# Side-chain swaps in a minibinder against an ArsR-family regulator

The target, an ArsR-family DNA-binding transcriptional regulator from Acetoanaerobium noterae: MDSNTPTSTVLKPDKYNHLSKVCKALSSPKRLLIIDLICDGPKPVEKIANRSGMTIANTSQHLQTLLEAKFVKFEKKGLYSIYRLSNPAVENILHNIQDL

The starting minibinder, 83 residues long: SEEEAEKAAKMEKYLSIGLLIAGSVEEVKKDATKEQQKELSELAKTMAKEAKKAIKKNDAEELREAVKKAFEKLMAIGDKVYN

A model of the two together, with the target as the first chain:
């Protein structure tokens, strides 16, 4: 394998592991679309999948990546998990990108 | 002046997105093929070169264009890597 080691030799706090998850989450146009779709309110996976044109399975995988980055959270409404943006900073990142 | 303050705010915004793109290039490389890693390295190099020129000229629109082009390439590659 090539010598592309991602590690540094110093002990890293948990925030650098989190920053990696943030960078990964923002590196997919499908995940950016999901963020955009949730900006106007919480939505269940089925509705996100329908509006994005993705399968429920693929949508769930993207949502898991967004959860790990702490861009979204879910809450239960009856039998369904409803996804929402975790904080306004996520929306601001999307808006700055859209202004490009 | 107000015009200088607005330009500085735009420069700061575009620079911060550029830094995010640079970090995202490194993260996507971890999941990318060797050919995609080459594409990612080239987009980062091109963005850095163009952004440096725009910063030297204090040209916010030129900086925006450099960052926008890099972002579009990152999105195309990221879609392939994570699809």
């Amino acid at each position: 394998m090539d010598s592309n080691t991602p590690t540094s030799t110093v002990l890293k706090p948990d925030k650098y592991n989190h920053l990696s998850k943030v960078c990964k989450a923002l590196s997919s146009p499908k995940r950016l679309l999901i963020i955009d779709l949730i900006c106007d309110g919480p939505k269940p996976v089925e509705k996100i999948a329908n509006r994005s044109g993705m399968t429920i399975a693929n949508t769930s995988q993207h949502l898991q990546t967004l959860l790990e980055a702490k861009f979204v959270k879910f809450e239960k409404k009856g039998l369904y998990s409803i996804y929402r943006l975790s904080n306004p900073a996520v929306e601001n990142i999307l808006h700055n990108i859209q202004d490009l | 002046s107000e015009e200088e303050a607005e330009k500085a705010a735009k420069m700061e915004k575009y620079l911060s997105i550029g830094l995010l793109i640079a970090g995202s290039v490194e993260e996507v490389k971890k999941d990318a093929t060797k050919e995609q890693q080459k594409e990612l390295s080239e987009l980062a190099k091109t963005m850095a070169k163009e952004a440096k020129k725009a910063i030297k000229k204090n040209d916010a629109e030129e900086l925006r264009e450099a960052v926008k082009k890099a972002f579009e390439k990152l999105m195309a590659i990221g879609d392939k890597v994570y699809n």

The largely helical site combines target S20 through L32 with target N96 through L100, and the binder meets it with helices 1 and 3 and its terminal loop. All structures and binding effects here are computed, not measured. Residues belong to the binder unless marked as the target's. Each mutant is made from, and compared with, the best design so far, called the working design.

## Mutant 1

I17 lies against target N96 and L100, E27 hydrogen-bonds to target S20, and R64 touches target L100. What do I17L, E27P and R64N do?

Result: Predicted affinity is far lower, with no reliable pose. Proline may disrupt helix 1, though no swap is tested alone.

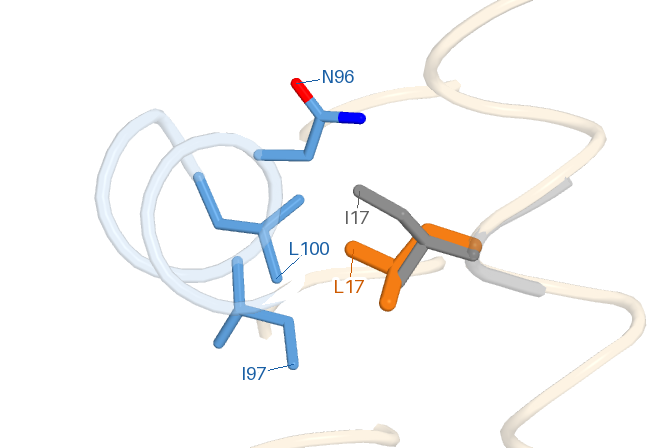
I17L near target N96 and L100, with the old side chain gray, the new one orange and target residues blue. Each close-up shows one of several predicted models, with close polar atoms joined by dashes; only those that persist from model to model count as bonds in the text.

## Mutant 2

E27 contacts target S20 and C23, while M75, in helix 3, rests on target S27, P29 and L32. How do E27I and M75L fare?

Result: The predicted effect is negative, and the new contacts are uncertain. Branched side chains may fit less well than the flexible originals.

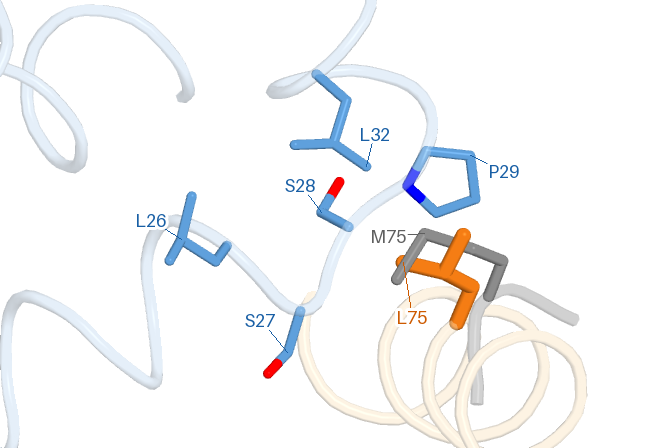
M75L beside target S27, P29 and L32.

## Mutant 3

M75 touches target P29, and the loop's Y82 lies against target K24 and S27. What follows from M75F and Y82A?

Result: Predicted affinity is much lower, leaving no trustworthy pose. A rigid ring may crowd position 75, while alanine gives up the packing surface at 82.

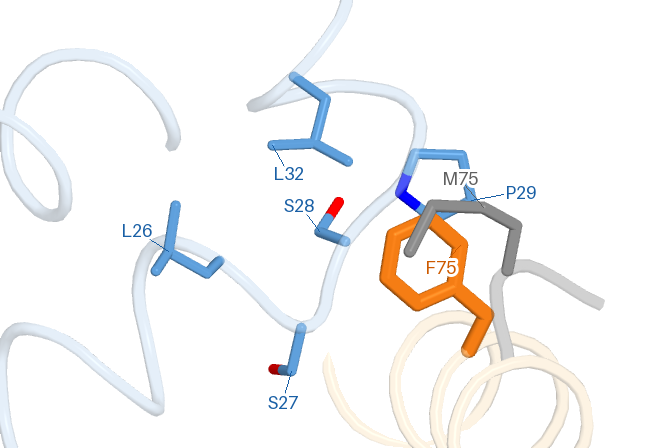
M75F beside target S27, P29 and L32.

## Mutant 4

L74 grazes target S27, which M75 contacts more fully. Do L74T and M75I help?

Result: The predicted effect is strongly negative. Contacts are unresolved, but adjacent beta-branched residues could weaken helix 3.

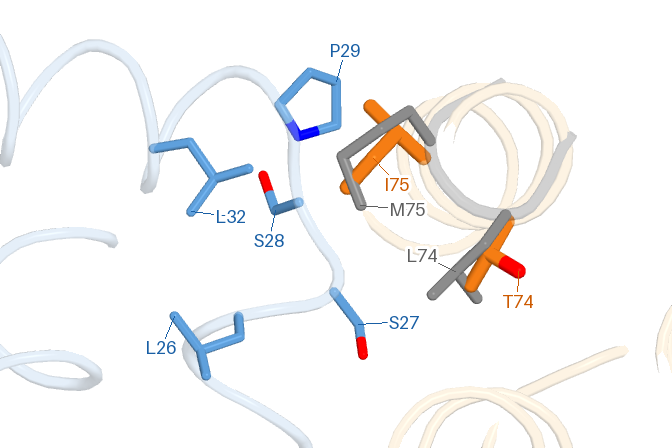
M75I and L74T near target S27, P29 and L32.

## Mutant 5

L20, in helix 1, meets target L26, and Y82 meets target K24 and S27. What happens with L20G and Y82N?

Result: Predicted affinity is lower, with the binder's placement uncertain. Both swaps remove nonpolar surface, probably at the cost of packing.

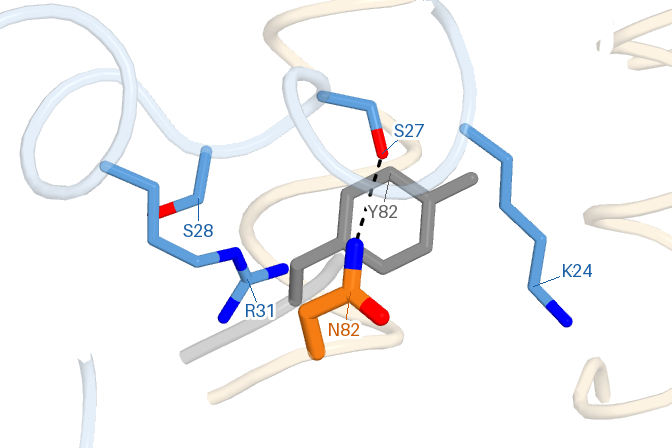
Y82N near target K24 and S27.

## Mutant 6

E27 bonds to target S20, G78 skims target S27 and P29, and Q37, in helix 2, makes no lasting contact. How do E27D, Q37Y and G78N compare?

Result: Predicted affinity is far lower, and no dependable complex emerges. Aspartate's shorter reach or added bulk at 78 could contribute.

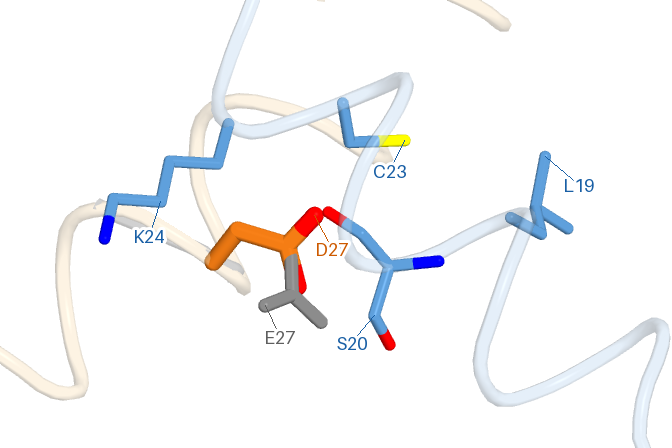
E27D near target S20 and C23.

## Mutant 7

G23 brushes target C23, and M75 covers target S27, P29 and L32. What is the effect of G23I and M75H?

Result: The predicted effect is negative. The pose is unclear, but isoleucine may need too much room, and polar histidine may suit the largely nonpolar patch poorly.

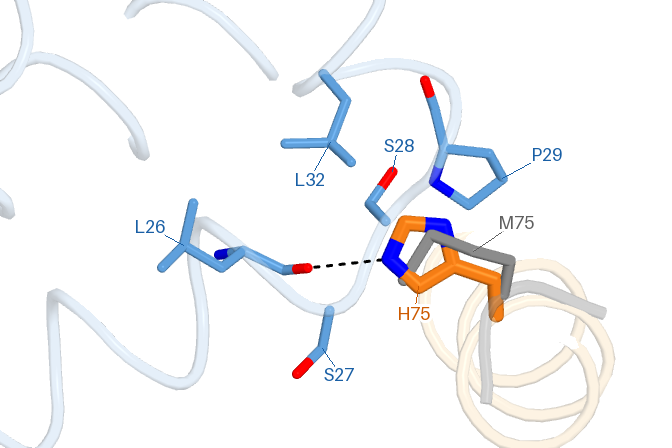
M75H beside target S27, P29 and L32.

## Mutant 8

E27 bonds to target S20, F71 nestles among target L32, I97 and L100, and Y82 touches target K24 and S27. What do E27A, F71Y and Y82F bring?

Result: Predicted affinity is higher, and this becomes the working design. A27 touches target C23 and K24, Y71 keeps the ring's hydrophobic partners, and F82 adds target R31. Elsewhere, Y14 reaches target L100, and binder K30 hydrogen-bonds to target S20, perhaps compensating for the lost glutamate. The three swaps cannot be credited separately.

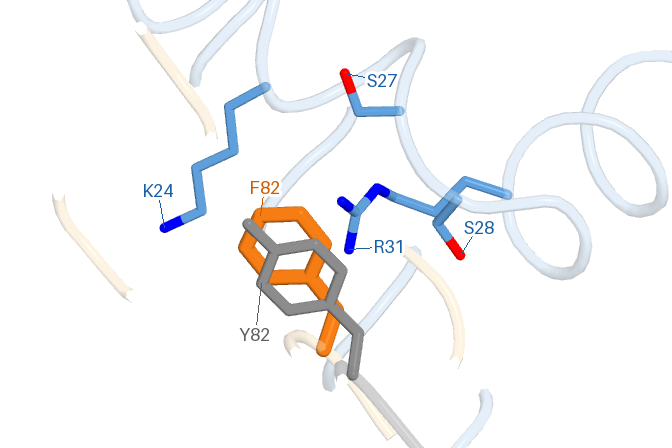
Y82F near target K24, S27 and R31.

## Mutant 9

G23 skims target C23, E26 has no stable target partner, and D79 forms a salt bridge with target K30. How do G23E, E26P and D79Q fare?

Result: Predicted affinity is much lower, without a credible pose. Proline may distort helix 1, and neutral glutamine cannot keep the salt bridge.

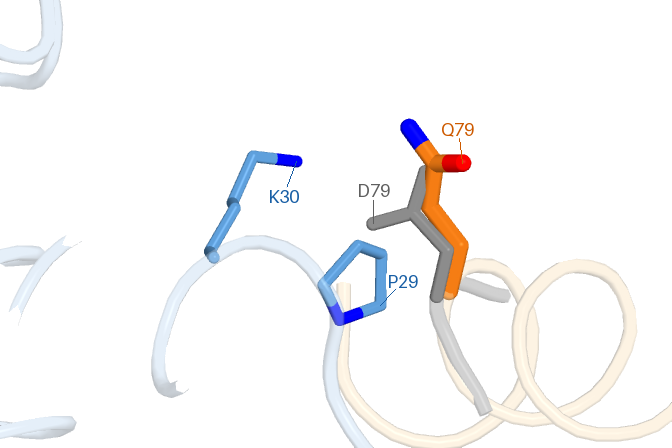
D79Q beside target P29 and K30.

## Mutant 10

L20 rests on target L26, and A27 on target C23 and K24. What comes of L20F and A27S?

Result: The predicted effect is strongly negative, with contacts undetermined. Phenylalanine may overfill leucine's space, and serine favors a helix less than alanine does.

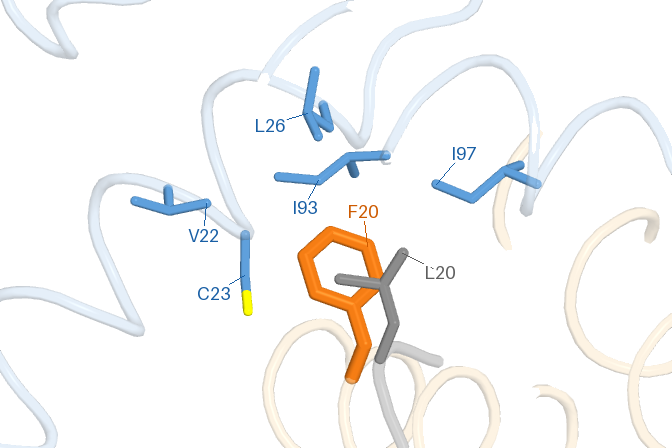
L20F near target C23, L26 and I97.

## Mutant 11

G23 lies near target C23, while F82 contacts target K24, S27 and R31. Do G23E and F82Q help?

Result: Predicted affinity is lower. No pose is reliable, but crowding at 23 and losing the ring at 82 are plausible causes.

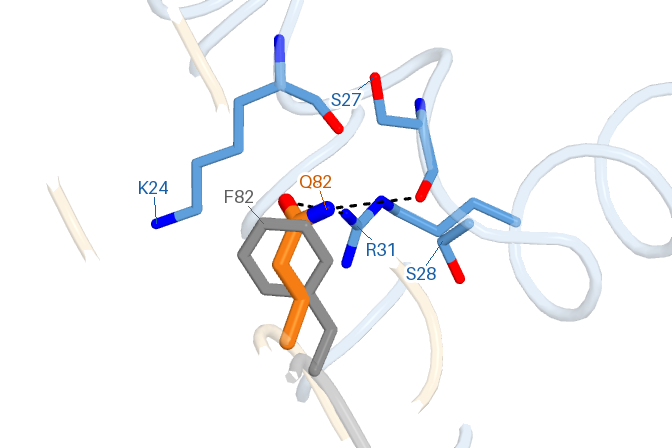
F82Q near target K24, S27 and R31.

## Mutant 12

L19 makes no lasting target contact, D79 pairs with target K30, and F82 reaches target R31. What happens with L19Q, D79E and F82Y?

Result: Predicted affinity is far lower, and no clear contacts explain why. Glutamine might destabilize the fold, or the longer acid might misalign the salt bridge.

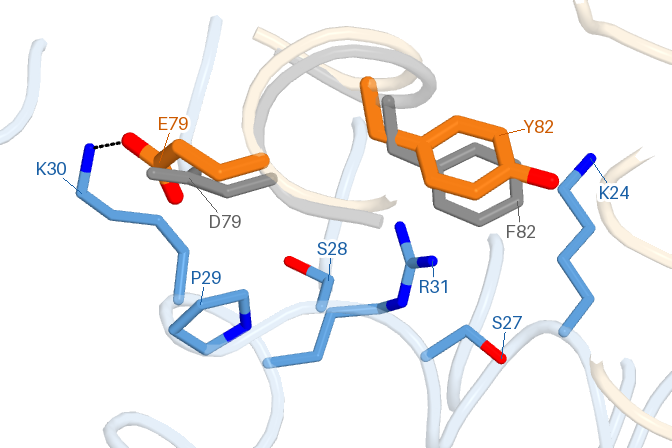
F82Y and D79E near target K24, K30 and R31.

## Mutant 13

R64 now hydrogen-bonds to the backbone of target L100, and M75 still meets target S27, P29 and L32. How do R64Y and M75N compare?

Result: The predicted effect is large and negative. The complex is poorly defined, but tyrosine may forfeit that bond, and asparagine is probably too short and polar to replace methionine.

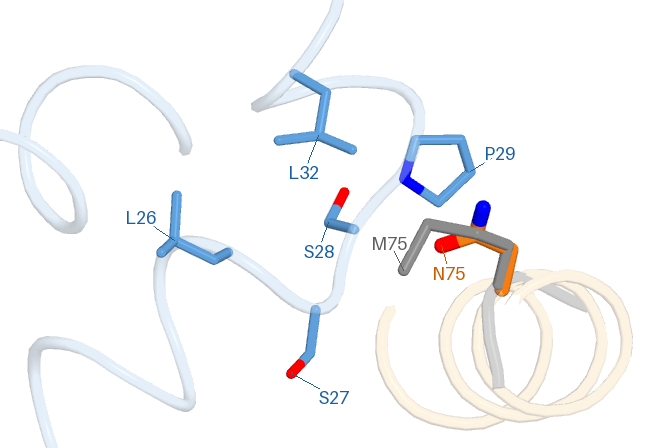
M75N beside target S27, P29 and L32.

## Mutant 14

V28 grazes target S27, and V67 leans on target L100. What do V28K and V67Y do?

Result: Predicted affinity is much lower, with no settled pose. Either larger residue may be too bulky for valine's space.

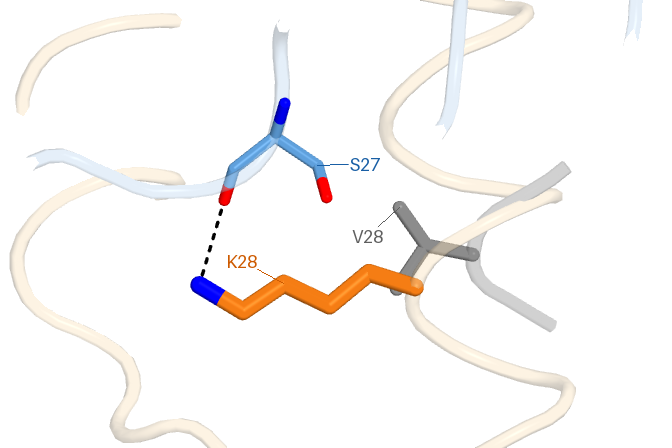
V28K near target S27.

## Mutant 15

K13 touches target N96 and forms a salt bridge with target D99, while A27 meets target C23 and K24. What follows from K13N and A27E?

Result: The predicted effect is strongly negative, and placement is uncertain. Glutamate fits position 27 in the starting design, so the lost salt bridge is the likelier cause.

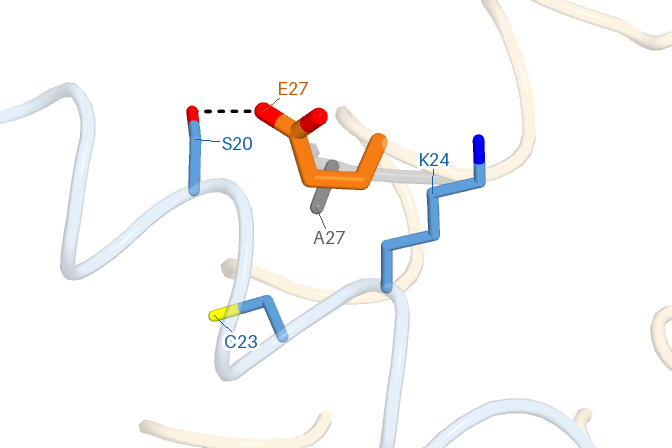
A27E near target S20, C23 and K24.

## Mutant 16

A27 touches target C23 and K24, and the terminal N83 hydrogen-bonds to target K30. How do A27E and N83P fare?

Result: Predicted affinity is far higher, and both swaps enter the working design. E27 regains its bond to target S20, and the P83 backbone bonds to target H62. Binder K30 releases target S20, while S24 and F82 lose their contacts with target S27. Proline may steady the terminus, though its share is not isolated. This outcome also points to K13N as the trouble in mutant 15.

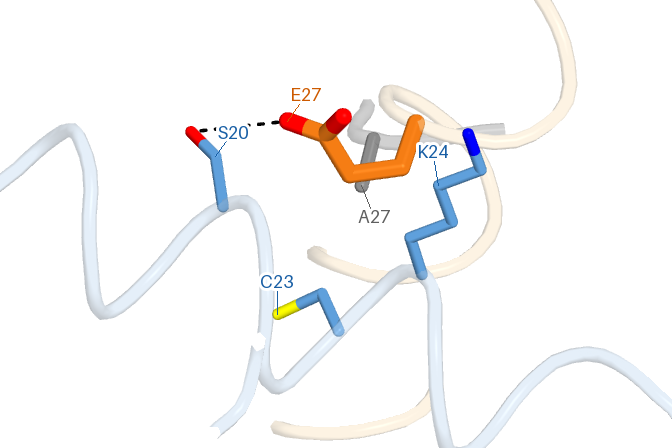
A27E near target S20, C23 and K24.

## Mutant 17

E12 has no stable target partner, and I17 lies against target N96 and L100. What comes of E12K and I17L?

Result: Predicted affinity is essentially unchanged, so the working design stays. K12 remains unengaged and L17 keeps the same partners, suggesting that either aliphatic residue fits.

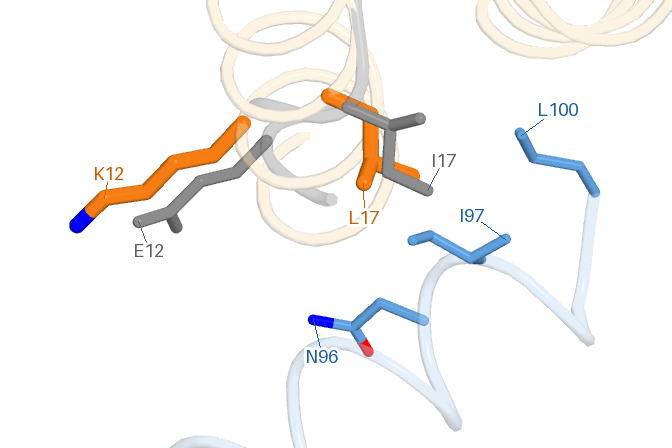
I17L and E12K, shown with target N96, I97 and L100.

## Mutant 18

E27 bonds to target S20 and touches target C23 and K24, while G78 skims target S27 and P29. Do E27K and G78Q help?

Result: Predicted affinity is far lower, with no dependable pose. Lysine may repel target K24, and glutamine may crowd position 78.

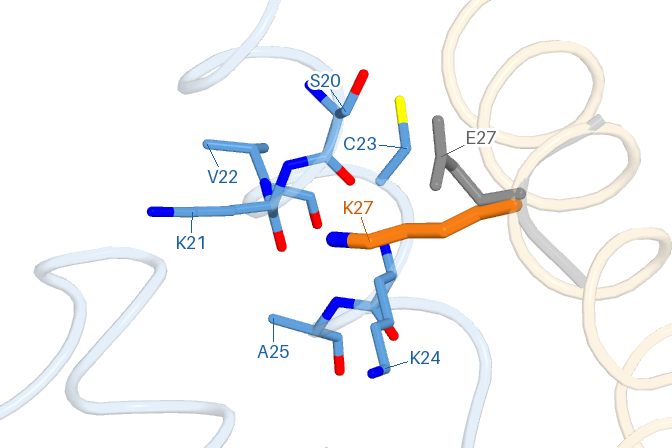
E27K near target S20, C23 and K24.

## Mutant 19

I17 meets target N96 and L100, and F82 now rests on target K24, S28 and R31. What is the effect of I17L and F82Y?

Result: The predicted effect is positive, and both swaps are kept. Both residues retain their partners, so contacts do not explain the gain. Mutant 17 hints that tyrosine matters more, perhaps because its hydroxyl suits these polar surroundings, although F82Y also appears, with different companions, in the unfavorable mutant 12.

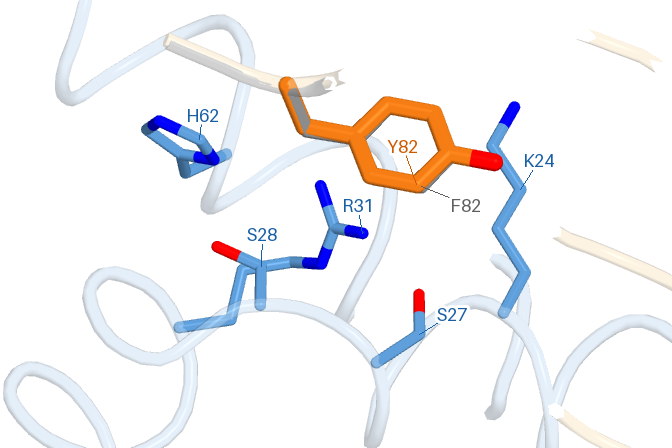
F82Y near target K24, S28 and R31.

## What the target wants

Mutant 19 is the best design overall: SEEEAEKAAKMEKYLSLGLLIAGSVEEVKKDATKEQQKELSELAKTMAKEAKKAIKKNDAEELREAVKKAYEKLMAIGDKVYP

Its net changes are I17L, F71Y and N83P, and its predicted affinity is far higher than the starting design's, with a confidently modelled interface.

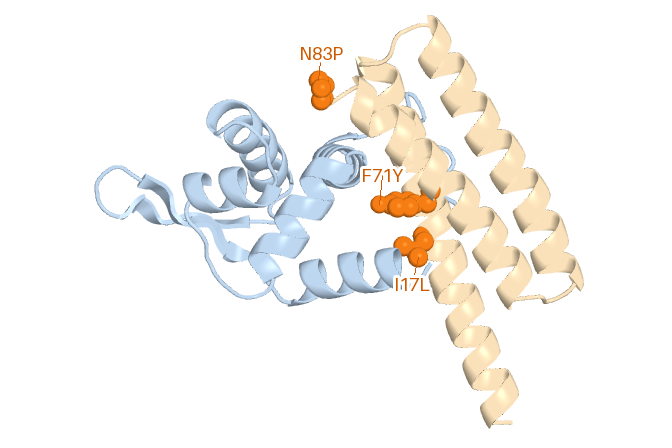
The final complex, with the target pale blue, the binder pale orange and side chains that differ from the start as orange spheres.

The predictions favor a hydrophobic center: an aliphatic residue at 17 and valine at 67 against target L100, leucine at 20 against target L26, and an aromatic ring at 71 among target L32, I97 and L100. They also favor flexible methionine at 75 beside target S27 and P29, and a ring at 82 along target K24 and R31.

Around that center, they favor lysine at 13 opposite target D99, aspartate at 79 opposite target K30, and glutamate at 27 for target S20, although alanine is tolerated there. S24 and K68 bond to the target's backbone, and the backbone of P83 bonds to target N58 and H62.

The predictions disfavor prolines within helix 1, lost salt bridges, replacements for M75 and larger residues at G23 or G78. Because every mutant combines swaps, each of these preferences remains an inference.